The target was the ribonuclease VapC, with this sequence: MTVYILDTGAIISRNINLISGNICIPVSVMGEIRKGKLKRNMDEISEYISVIDPSHNFKKLVRKAAEETGDIRVLSETDIDVISAALEISGIIVSDDYAIQNVAGKMGIKYIGVEKETIKKQMEWQFRCTGCRKIYSKFVPVCEICGHAVKRFPK

The starting design was a 66-residue minibinder: QREEQARRIAEEILRTGDVEKWARRAYPEEVYRRAMTLLLEMADPDDPRILEMITALNRRANELRQ

The predicted pose of the binder on its target:
């Protein structure tokens, strides 16, 4: 079952209804919503949203990645928590923030934008052997090289 | 059994420094996910190899995801 991790901008967007799957946000993002202008909707959305407090070890690792990409100075603590949560629970990040996307990409964390067009891009797949990692241009169920399953993954 | 596999993988990666030996195998997704967590718990926080190791395991787990 797919879990989506939303930053503050994504959770308050009108496009949140386009997300087909479970929605999860860090405790810190929930805190920002409660302090902001948008706390009026908390009762309406809280039943559909899970909350996570990402562990210290994952946050430390994400900060290290952000230092290497050069994004550490432009990422807030809540941004770090979004990336950390996604890594820890294998979620897909929903954010239009380029710094979040850049760090996520470095760490192999999947992400999509809030816009529907970005969701469509996430559906553009290639087929890769789970054993030898050979890439196929079209689906074959069993790898011709090593006999392991061939599965789809995003380009 | 999967917990034991994940622990062995994390321990061997830390001991040898060779994450790719294990990442190119085809263990179940959850084994790689658990190995990531164990590796982060076991490793020195300042180990310069940890980011690359976790990234490799995360990418492999994503490849195996159904």
């Amino acid at each position: 079952m797919t879990v989506y991790i939303l930053d503050t901008g994504a959770i308050i967007s009108r496009n949140i209804n386009l997300i087909s799957g479970n929605i999860c946000i860090p405790v810190s993002v929930m805190g920002e919503i409660r302090k902001g202008k948008l706390k009026r909707n908390m009762d309406e959305i809280s039943e559909y949203i899970s909350v996570i407090d990402p562990s210290h070890n994952f946050k430390k690792l994400v900060r290290k990645a952000a230092e290497e990409t050069g994004d550490i100075r432009v990422l807030s603590e809540t941004d770090i928590d979004v990336i950390s949560a996604a890594l820890e629970i294998s979620g897909i990040i929903v954010s239009d923030d380029y710094a979040i996307q850049n760090v996520a990409g470095k760490m192999g964390i999947k992400y999509i934008g809030v816009e529907k067009e970005t969701i469509k891009k996430q559906m553009e797949w290639q087929f890769r052997c789970t054993g030898c990692r050979k890439i196929y241009s079209k689906f074959v169920p069993v790898c011709e090289i090593c006999g392991h399953a061939v599965k789809r993954f995003p380009k | 059994q999967r917990e034991e596999q994940a622990r062995r993988i994390a321990e061997e990666i830390l001991r040898t420094g060779d994450v790719e030996k294990w990442a190119r195998r085809a263990y179940p997704e959850e084994v790689y996910r658990r190995a990531m967590t164990l590796l982060l718990e076991m490793a020195d926080p300042d180990d310069p190899r940890i980011l690359e190791m976790i990234t490799a395991l995360n990418r492999r787990a994503n490849e195996l995801r159904q």

The site combined a largely hydrophobic patch, formed by target F58, L61, L87 and M107, with a polar edge around target S90, the backbone of G108, and K110. The binder faced it with helix 3, carrying R33, M36 and L40, and helix 4, carrying I50, L51, I54, T55, N58, R59 and N62.

Every structure and outcome here came from computer prediction, and none was tested in the laboratory. Each candidate added a few swaps to the incumbent, the best design so far, and was compared with it.

## Candidate 1

L40F+R60S ranked far lower than the starting design. Binder L40 had rested against target N57, F58 and L61, while binder R60 had no lasting contact. The candidate could not be placed reliably on the target, so crowding by the larger phenylalanine was only a guess.

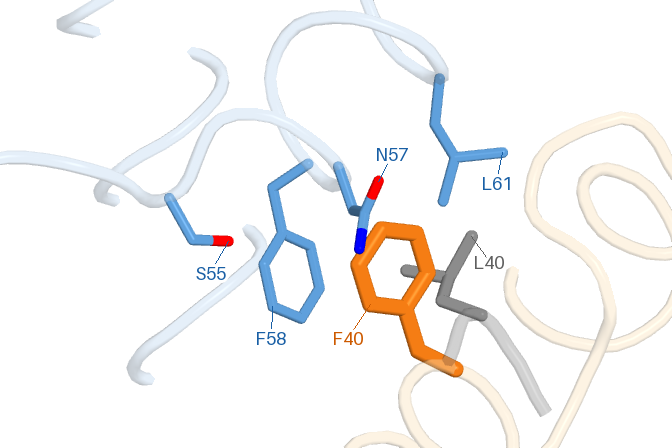
L40F beside target N57, F58 and L61, with the old side chain gray, the new one orange and target residues blue. The close-ups each come from a single predicted structure, whose polar contacts are dashed; the discussion ignores those that don't recur across predictions.

## Candidate 2

L40F+L64G+R65K was predicted to be very harmful, and again the binding arrangement was uncertain. Binder R65 had hydrogen-bonded to the backbone of target S90. Binder L64 had no regular partner, but glycine tends to weaken a helix. The repeated L40F drew suspicion, without having been tested alone.

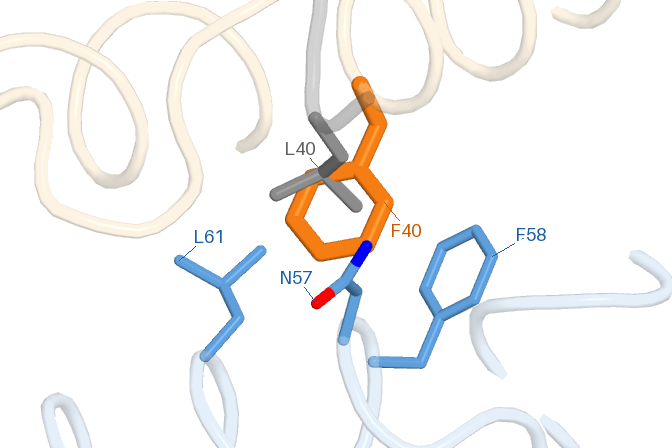
L40F near target N57, F58 and L61.

## Candidate 3

The predicted effect of L40Y+D47A+L64D was strongly negative. Another aromatic ring replaced binder L40, and the loop residue D47, whose backbone had bonded to target K64, became alanine. No dependable complex emerged to show which swap mattered.

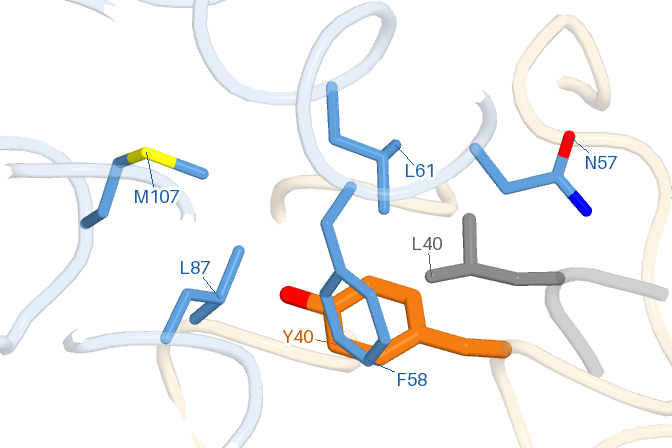
L40Y with target N57, F58, L61, L87 and M107.

## Candidate 4

E20K+R33N+L40K was expected to reduce affinity sharply. Binder K40 still touched target F58 and bonded to the backbone of L87, but left N57 and L61. Binder N33 lacked arginine's hydrogen bond to target S90, and position 20 stayed clear of the interface. The binder shifted, and its M36 and I54 lost hydrophobic contacts, perhaps because a charged residue fitted poorly at 40.

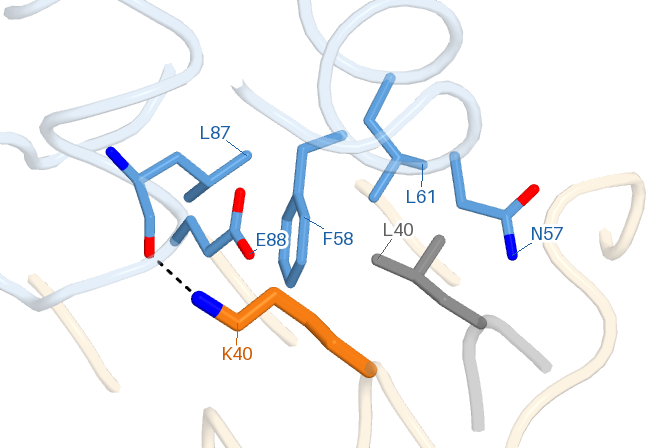
L40K with target N57, F58, L61, L87 and E88.

## Candidate 5

R33Q+P48D+I54Y also ranked far lower. Binder R33 had bonded to target S90, P48 had grazed target K64, and I54 had leaned on target L61. Tyrosine may have been too bulky at 54, though the placement was too uncertain to tell.

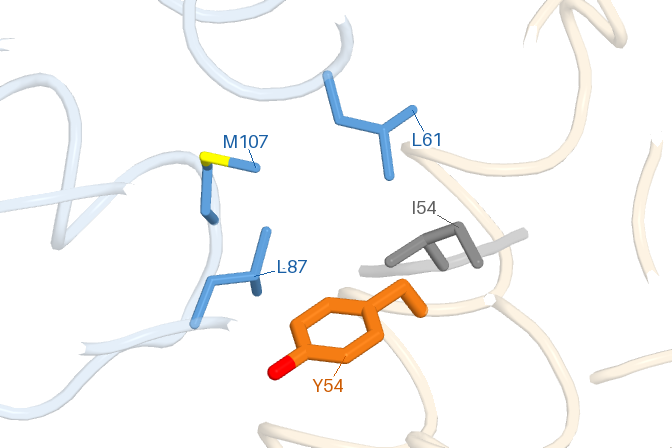
I54Y among target L61, L87 and M107.

## Candidate 6

For R33L+N58V+Q66W, the prediction was a large loss of affinity. Binder L33 touched target S90 without a hydrogen bond. Binder N58 had bonded to the backbone of target M107 and G108, which a valine side chain cannot do, and V58 only brushed them. Binder W66 found new partners, including target I92, K110 and W125, but these apparently did not compensate. The starting design remained the incumbent.

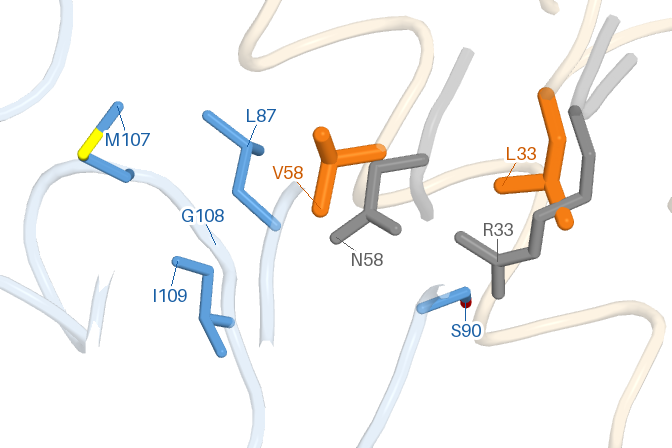
N58V and R33L with target L87, S90, M107 and G108.

## Candidate 7

R33I+M36K was expected to enhance affinity, and it became the incumbent. Binder M36 had simply rested on target L87. Lysine instead lay along target F58 and hydrogen-bonded to S90 and the backbone of L87, a plausible fit for a greasy stem with a polar tip. Binder I33 gave up arginine's hydrogen bond but touched target I89 as well as S90.

Binder N58 also gained a bond to target S90, while binder L40 left target L61 and the binder's loop let go of target K60 and K64. Neither swap could claim the gain alone.

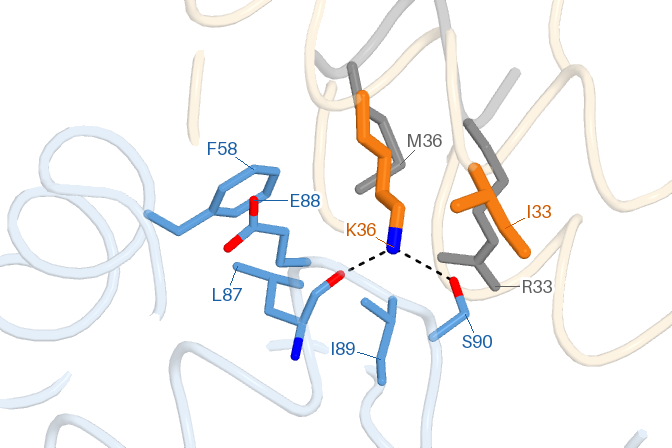
M36K and R33I with target F58, L87, I89 and S90.

## Candidate 8

K36A+L40A+L51F ranked far below the new incumbent. Alanine at binder 36 lost all of lysine's contacts, and A40 kept only target F58. Binder F51 spread beyond leucine's partners to target K64, E68 and K106, yet binder I54 came away from target L61 and L87. Wider contact at the rim seemed a poor exchange for these losses.

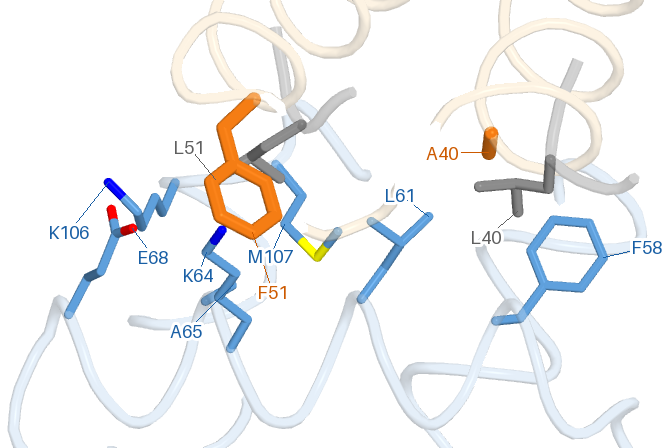
L51F and L40A with target F58, L61, K64, E68 and M107.

## Candidate 9

A strongly negative effect was predicted for K36M+L40A. The restored binder methionine touched target L87 without lysine's hydrogen bonds, and A40 no longer reached target N57. The binder's loop regained target K60 and K64, but its N58 lost the bond to target S90. This suggested that the loop contacts were worth less than the network around S90, although the shortened residue 40 could also have been responsible.

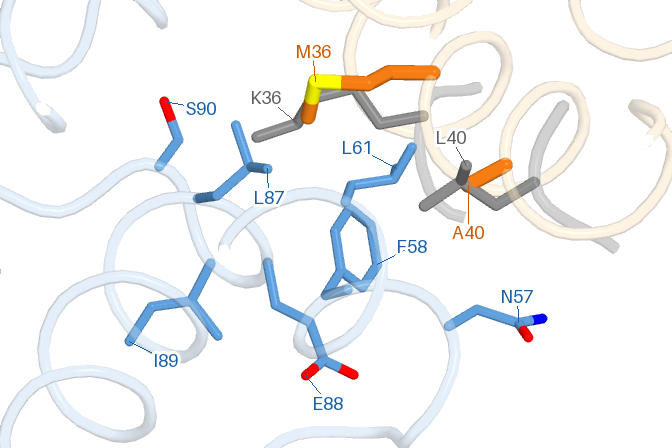
K36M and L40A with target N57, F58, L87 and S90.

## Candidate 10

I33H+K36N+L40Q was predicted to do considerable harm, and gave no trustworthy model of the complex. The swaps removed much of the hydrophobic surface that the binder's helix 3 had offered target F58 and I89, and asparagine was probably too short to stand in for lysine.

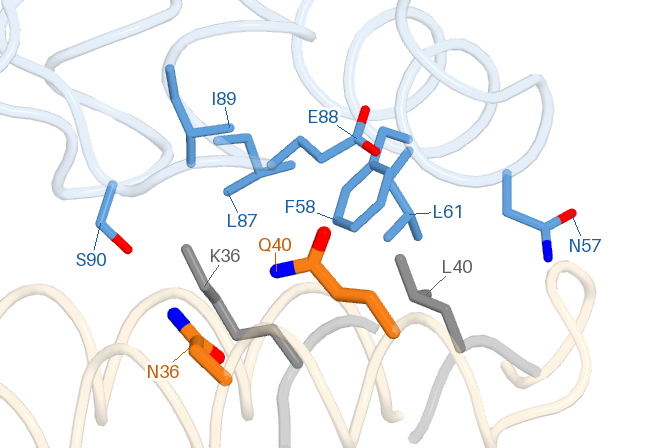
L40Q and K36N near target N57, F58, L87 and S90.

## Candidate 11

I54V+A61S+R65N ranked higher and took over as the incumbent. Binder V54 kept isoleucine's contacts with target L61 and L87. Binder A61 had only skimmed target S90, whereas serine's hydroxyl formed a hydrogen bond with it. Binder N65 gave up arginine's hold on target S90 and bonded to target T2. Short polar side chains appeared to suit this edge, though the three contributions could not be separated.

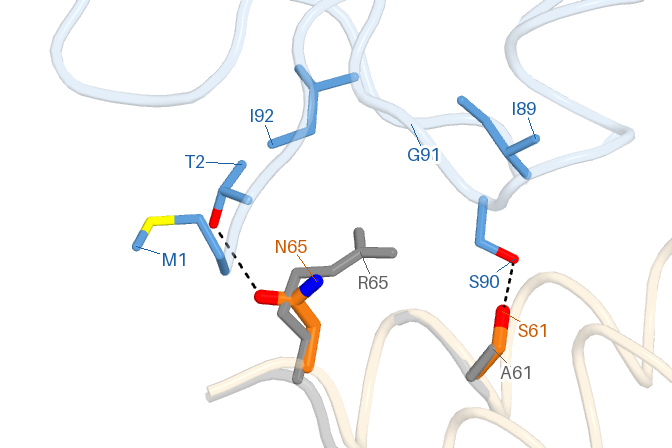
R65N and A61S with target M1, T2, I89 and S90.

## Candidate 12

L40I+E41I+N65L was expected to reduce affinity. Binder I40 added contacts with target L61 and L87, while position 41 remained marginal. Binder L65 touched target K110 in place of the hydrogen bond to T2. Meanwhile binder I33 lost target I89 and S90, and K36 lost target F58, so the closer fit at 40 may have come at the expense of the rest of helix 3.

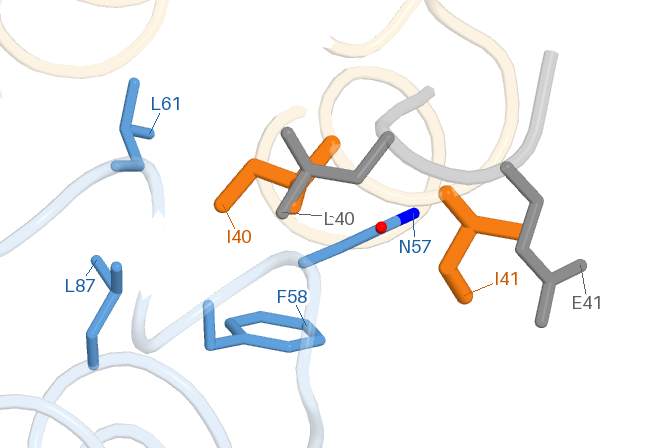
L40I and E41I with target N57, F58, L61 and L87.

## Candidate 13

Lengthening three side chains, V54L+N58Q+N62Q, had a negative predicted effect. Binder L54 kept valine's partners. Binder Q58 retained the bond to the backbone of target G108 but lost the one to S90, and Q62 touched target K110 without asparagine's hydrogen bonds. Binder L51 also left target M107. The amide chemistry was unchanged, so reach seemed to matter.

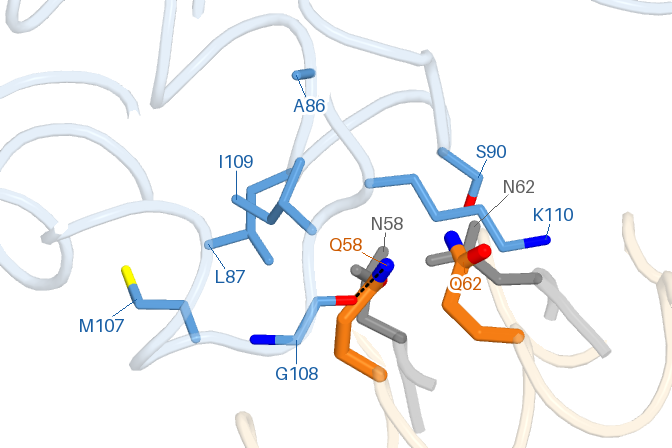
N58Q and N62Q with target L87, S90, G108 and K110.

## Candidate 14

I33L+V54T+N65S ranked lower than the incumbent. Binder L33 lost target I89, the more polar T54 lost target L87, and S65 bonded to target K110 instead of T2. The binder shifted, with its K36 leaving target F58 and its N58 leaving target L87. Together, these modest substitutions apparently loosened the hydrophobic fit.

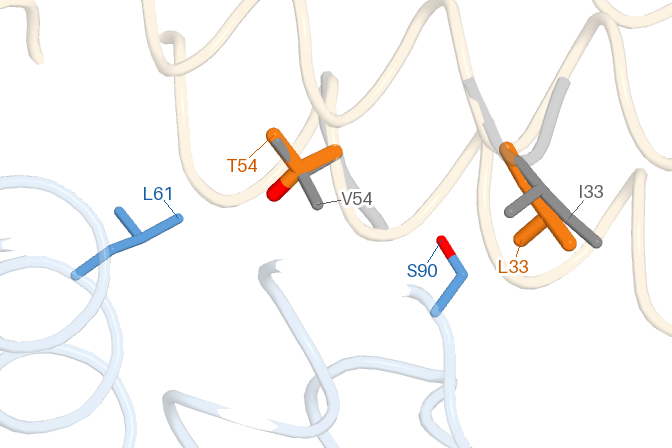
I33L and V54T with target L61 and S90, the old binder superimposed on the new pose.

## Candidate 15

With I50L+L51S+R59H, affinity was expected to fall steeply. Binder L51 had covered target L61, A65 and M107, but serine scarcely reached even L61. Binder L50 also drew back from target L61, and H59 lost arginine's contact with target G108. A new salt bridge from binder D46 to target K60 seemed unable to repay the lost hydrophobic cover.

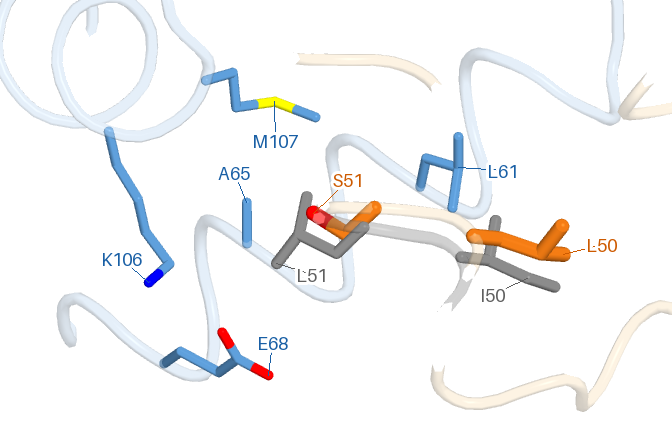
L51S and I50L with target L61, A65 and M107.

## Candidate 16

I33W+K36L+N62G was predicted to be highly harmful. Binder W33 bonded to the backbone of target E88 but left I89. Binder L36 kept target F58 without lysine's hydrogen bonds, and G62 retained only a backbone bond to target K110. Binder N58 lost its bond to target S90 too. Thinning this polar network was a likely cause.

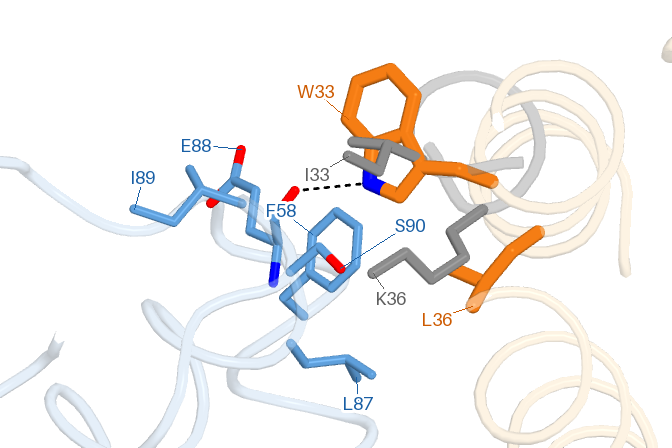
I33W and K36L with target F58, L87, E88, I89 and S90.

## Candidate 17

L51F+T55I+R59F ranked much lower. Binder F51 again reached target K64, E68 and K106, this time losing M107. Binder I55 touched target M107 as threonine had, and F59 extended beyond target G108 to K106 and M107. Elsewhere, binder I50 left target L61, N58 lost target S90, and binder E52 approached the like-charged target E68. The added bulk may have disturbed how helix 4 sat.

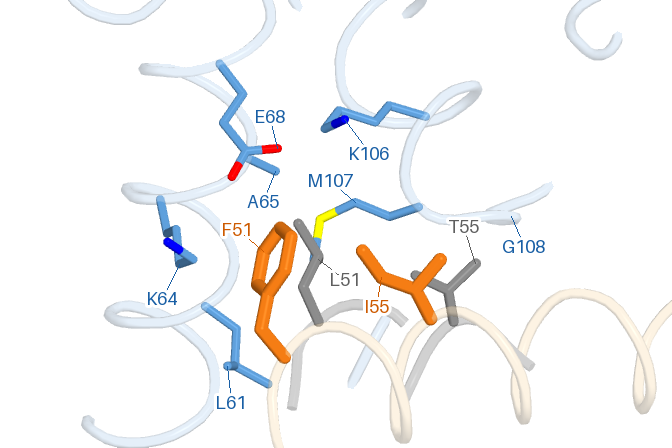
L51F and T55I with target L61, K64, E68, K106 and M107.

## Candidate 18

The predicted effect of V54Y+N58M+S61T was severely negative, and the complex could not be modelled with confidence. Tyrosine replaced the small binder valine facing target L61 and L87, methionine removed the amide that had linked target S90 and G108, and threonine enlarged the serine beside target S90. Crowding and lost hydrogen bonds were both possible explanations.

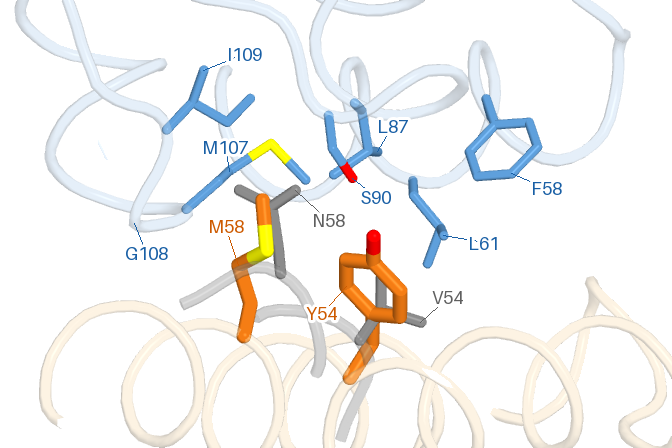
N58M and V54Y among target L61, L87, S90 and G108.

## Candidate 19

I50P+V54I was expected to reduce affinity greatly. Both binder residues only grazed target L61, and I54 also slackened against target L87. Binder N58 lost its bonds to target S90 and G108, bonding to the backbone of M107 instead. Isoleucine had worked at 54 in earlier incumbents, so the likelier cause was proline altering the start of helix 4, though it was not tested alone.

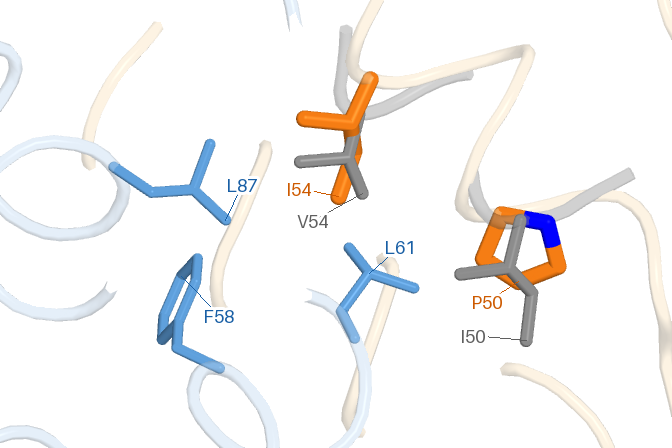
V54I and I50P with target F58, L61 and L87.

## The resulting design

Candidate 11 was the best overall, carrying R33I+M36K+I54V+A61S+R65N. It ranked far higher than the starting design, and its interface was predicted with confidence.

Its sequence was: QREEQARRIAEEILRTGDVEKWARRAYPEEVYIRAKTLLLEMADPDDPRILEMVTALNRRSNELNQ

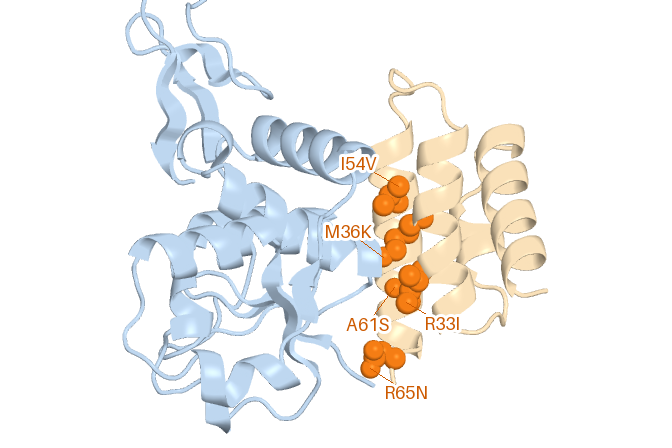
The final complex, with the target pale blue, the binder pale orange and side chains that differ from the start as orange spheres.

## What the target wanted

The predictions favored moderately sized aliphatic side chains over the hydrophobic patch: binder L40 against target N57 and F58, I50 and V54 against target L61, and L51 across target L61, A65 and M107. Binder I33 added contact with target I89, while T37, T55 and R59 rested on target F58, M107 and G108, respectively.

Along the polar edge, they favored hydrogen-bonding groups with the right reach. Binder K36 lay across target F58 to bond with S90 and the L87 backbone. Binder N58 linked target S90 to the G108 backbone, S61 bonded to target S90, N62 held target G108 and K110, and N65 reached target T2.

The predictions argued against aromatic rings at binder 40, 51 and 54, small or polar replacements at 40 and 51, proline at 50, and replacing K36, N58 or N62. Since the swaps always came in groups, these were patterns rather than isolated effects. Across them, new contacts at the rim did not make up for disturbing the hydrophobic fit or the hydrogen bonds around target S90.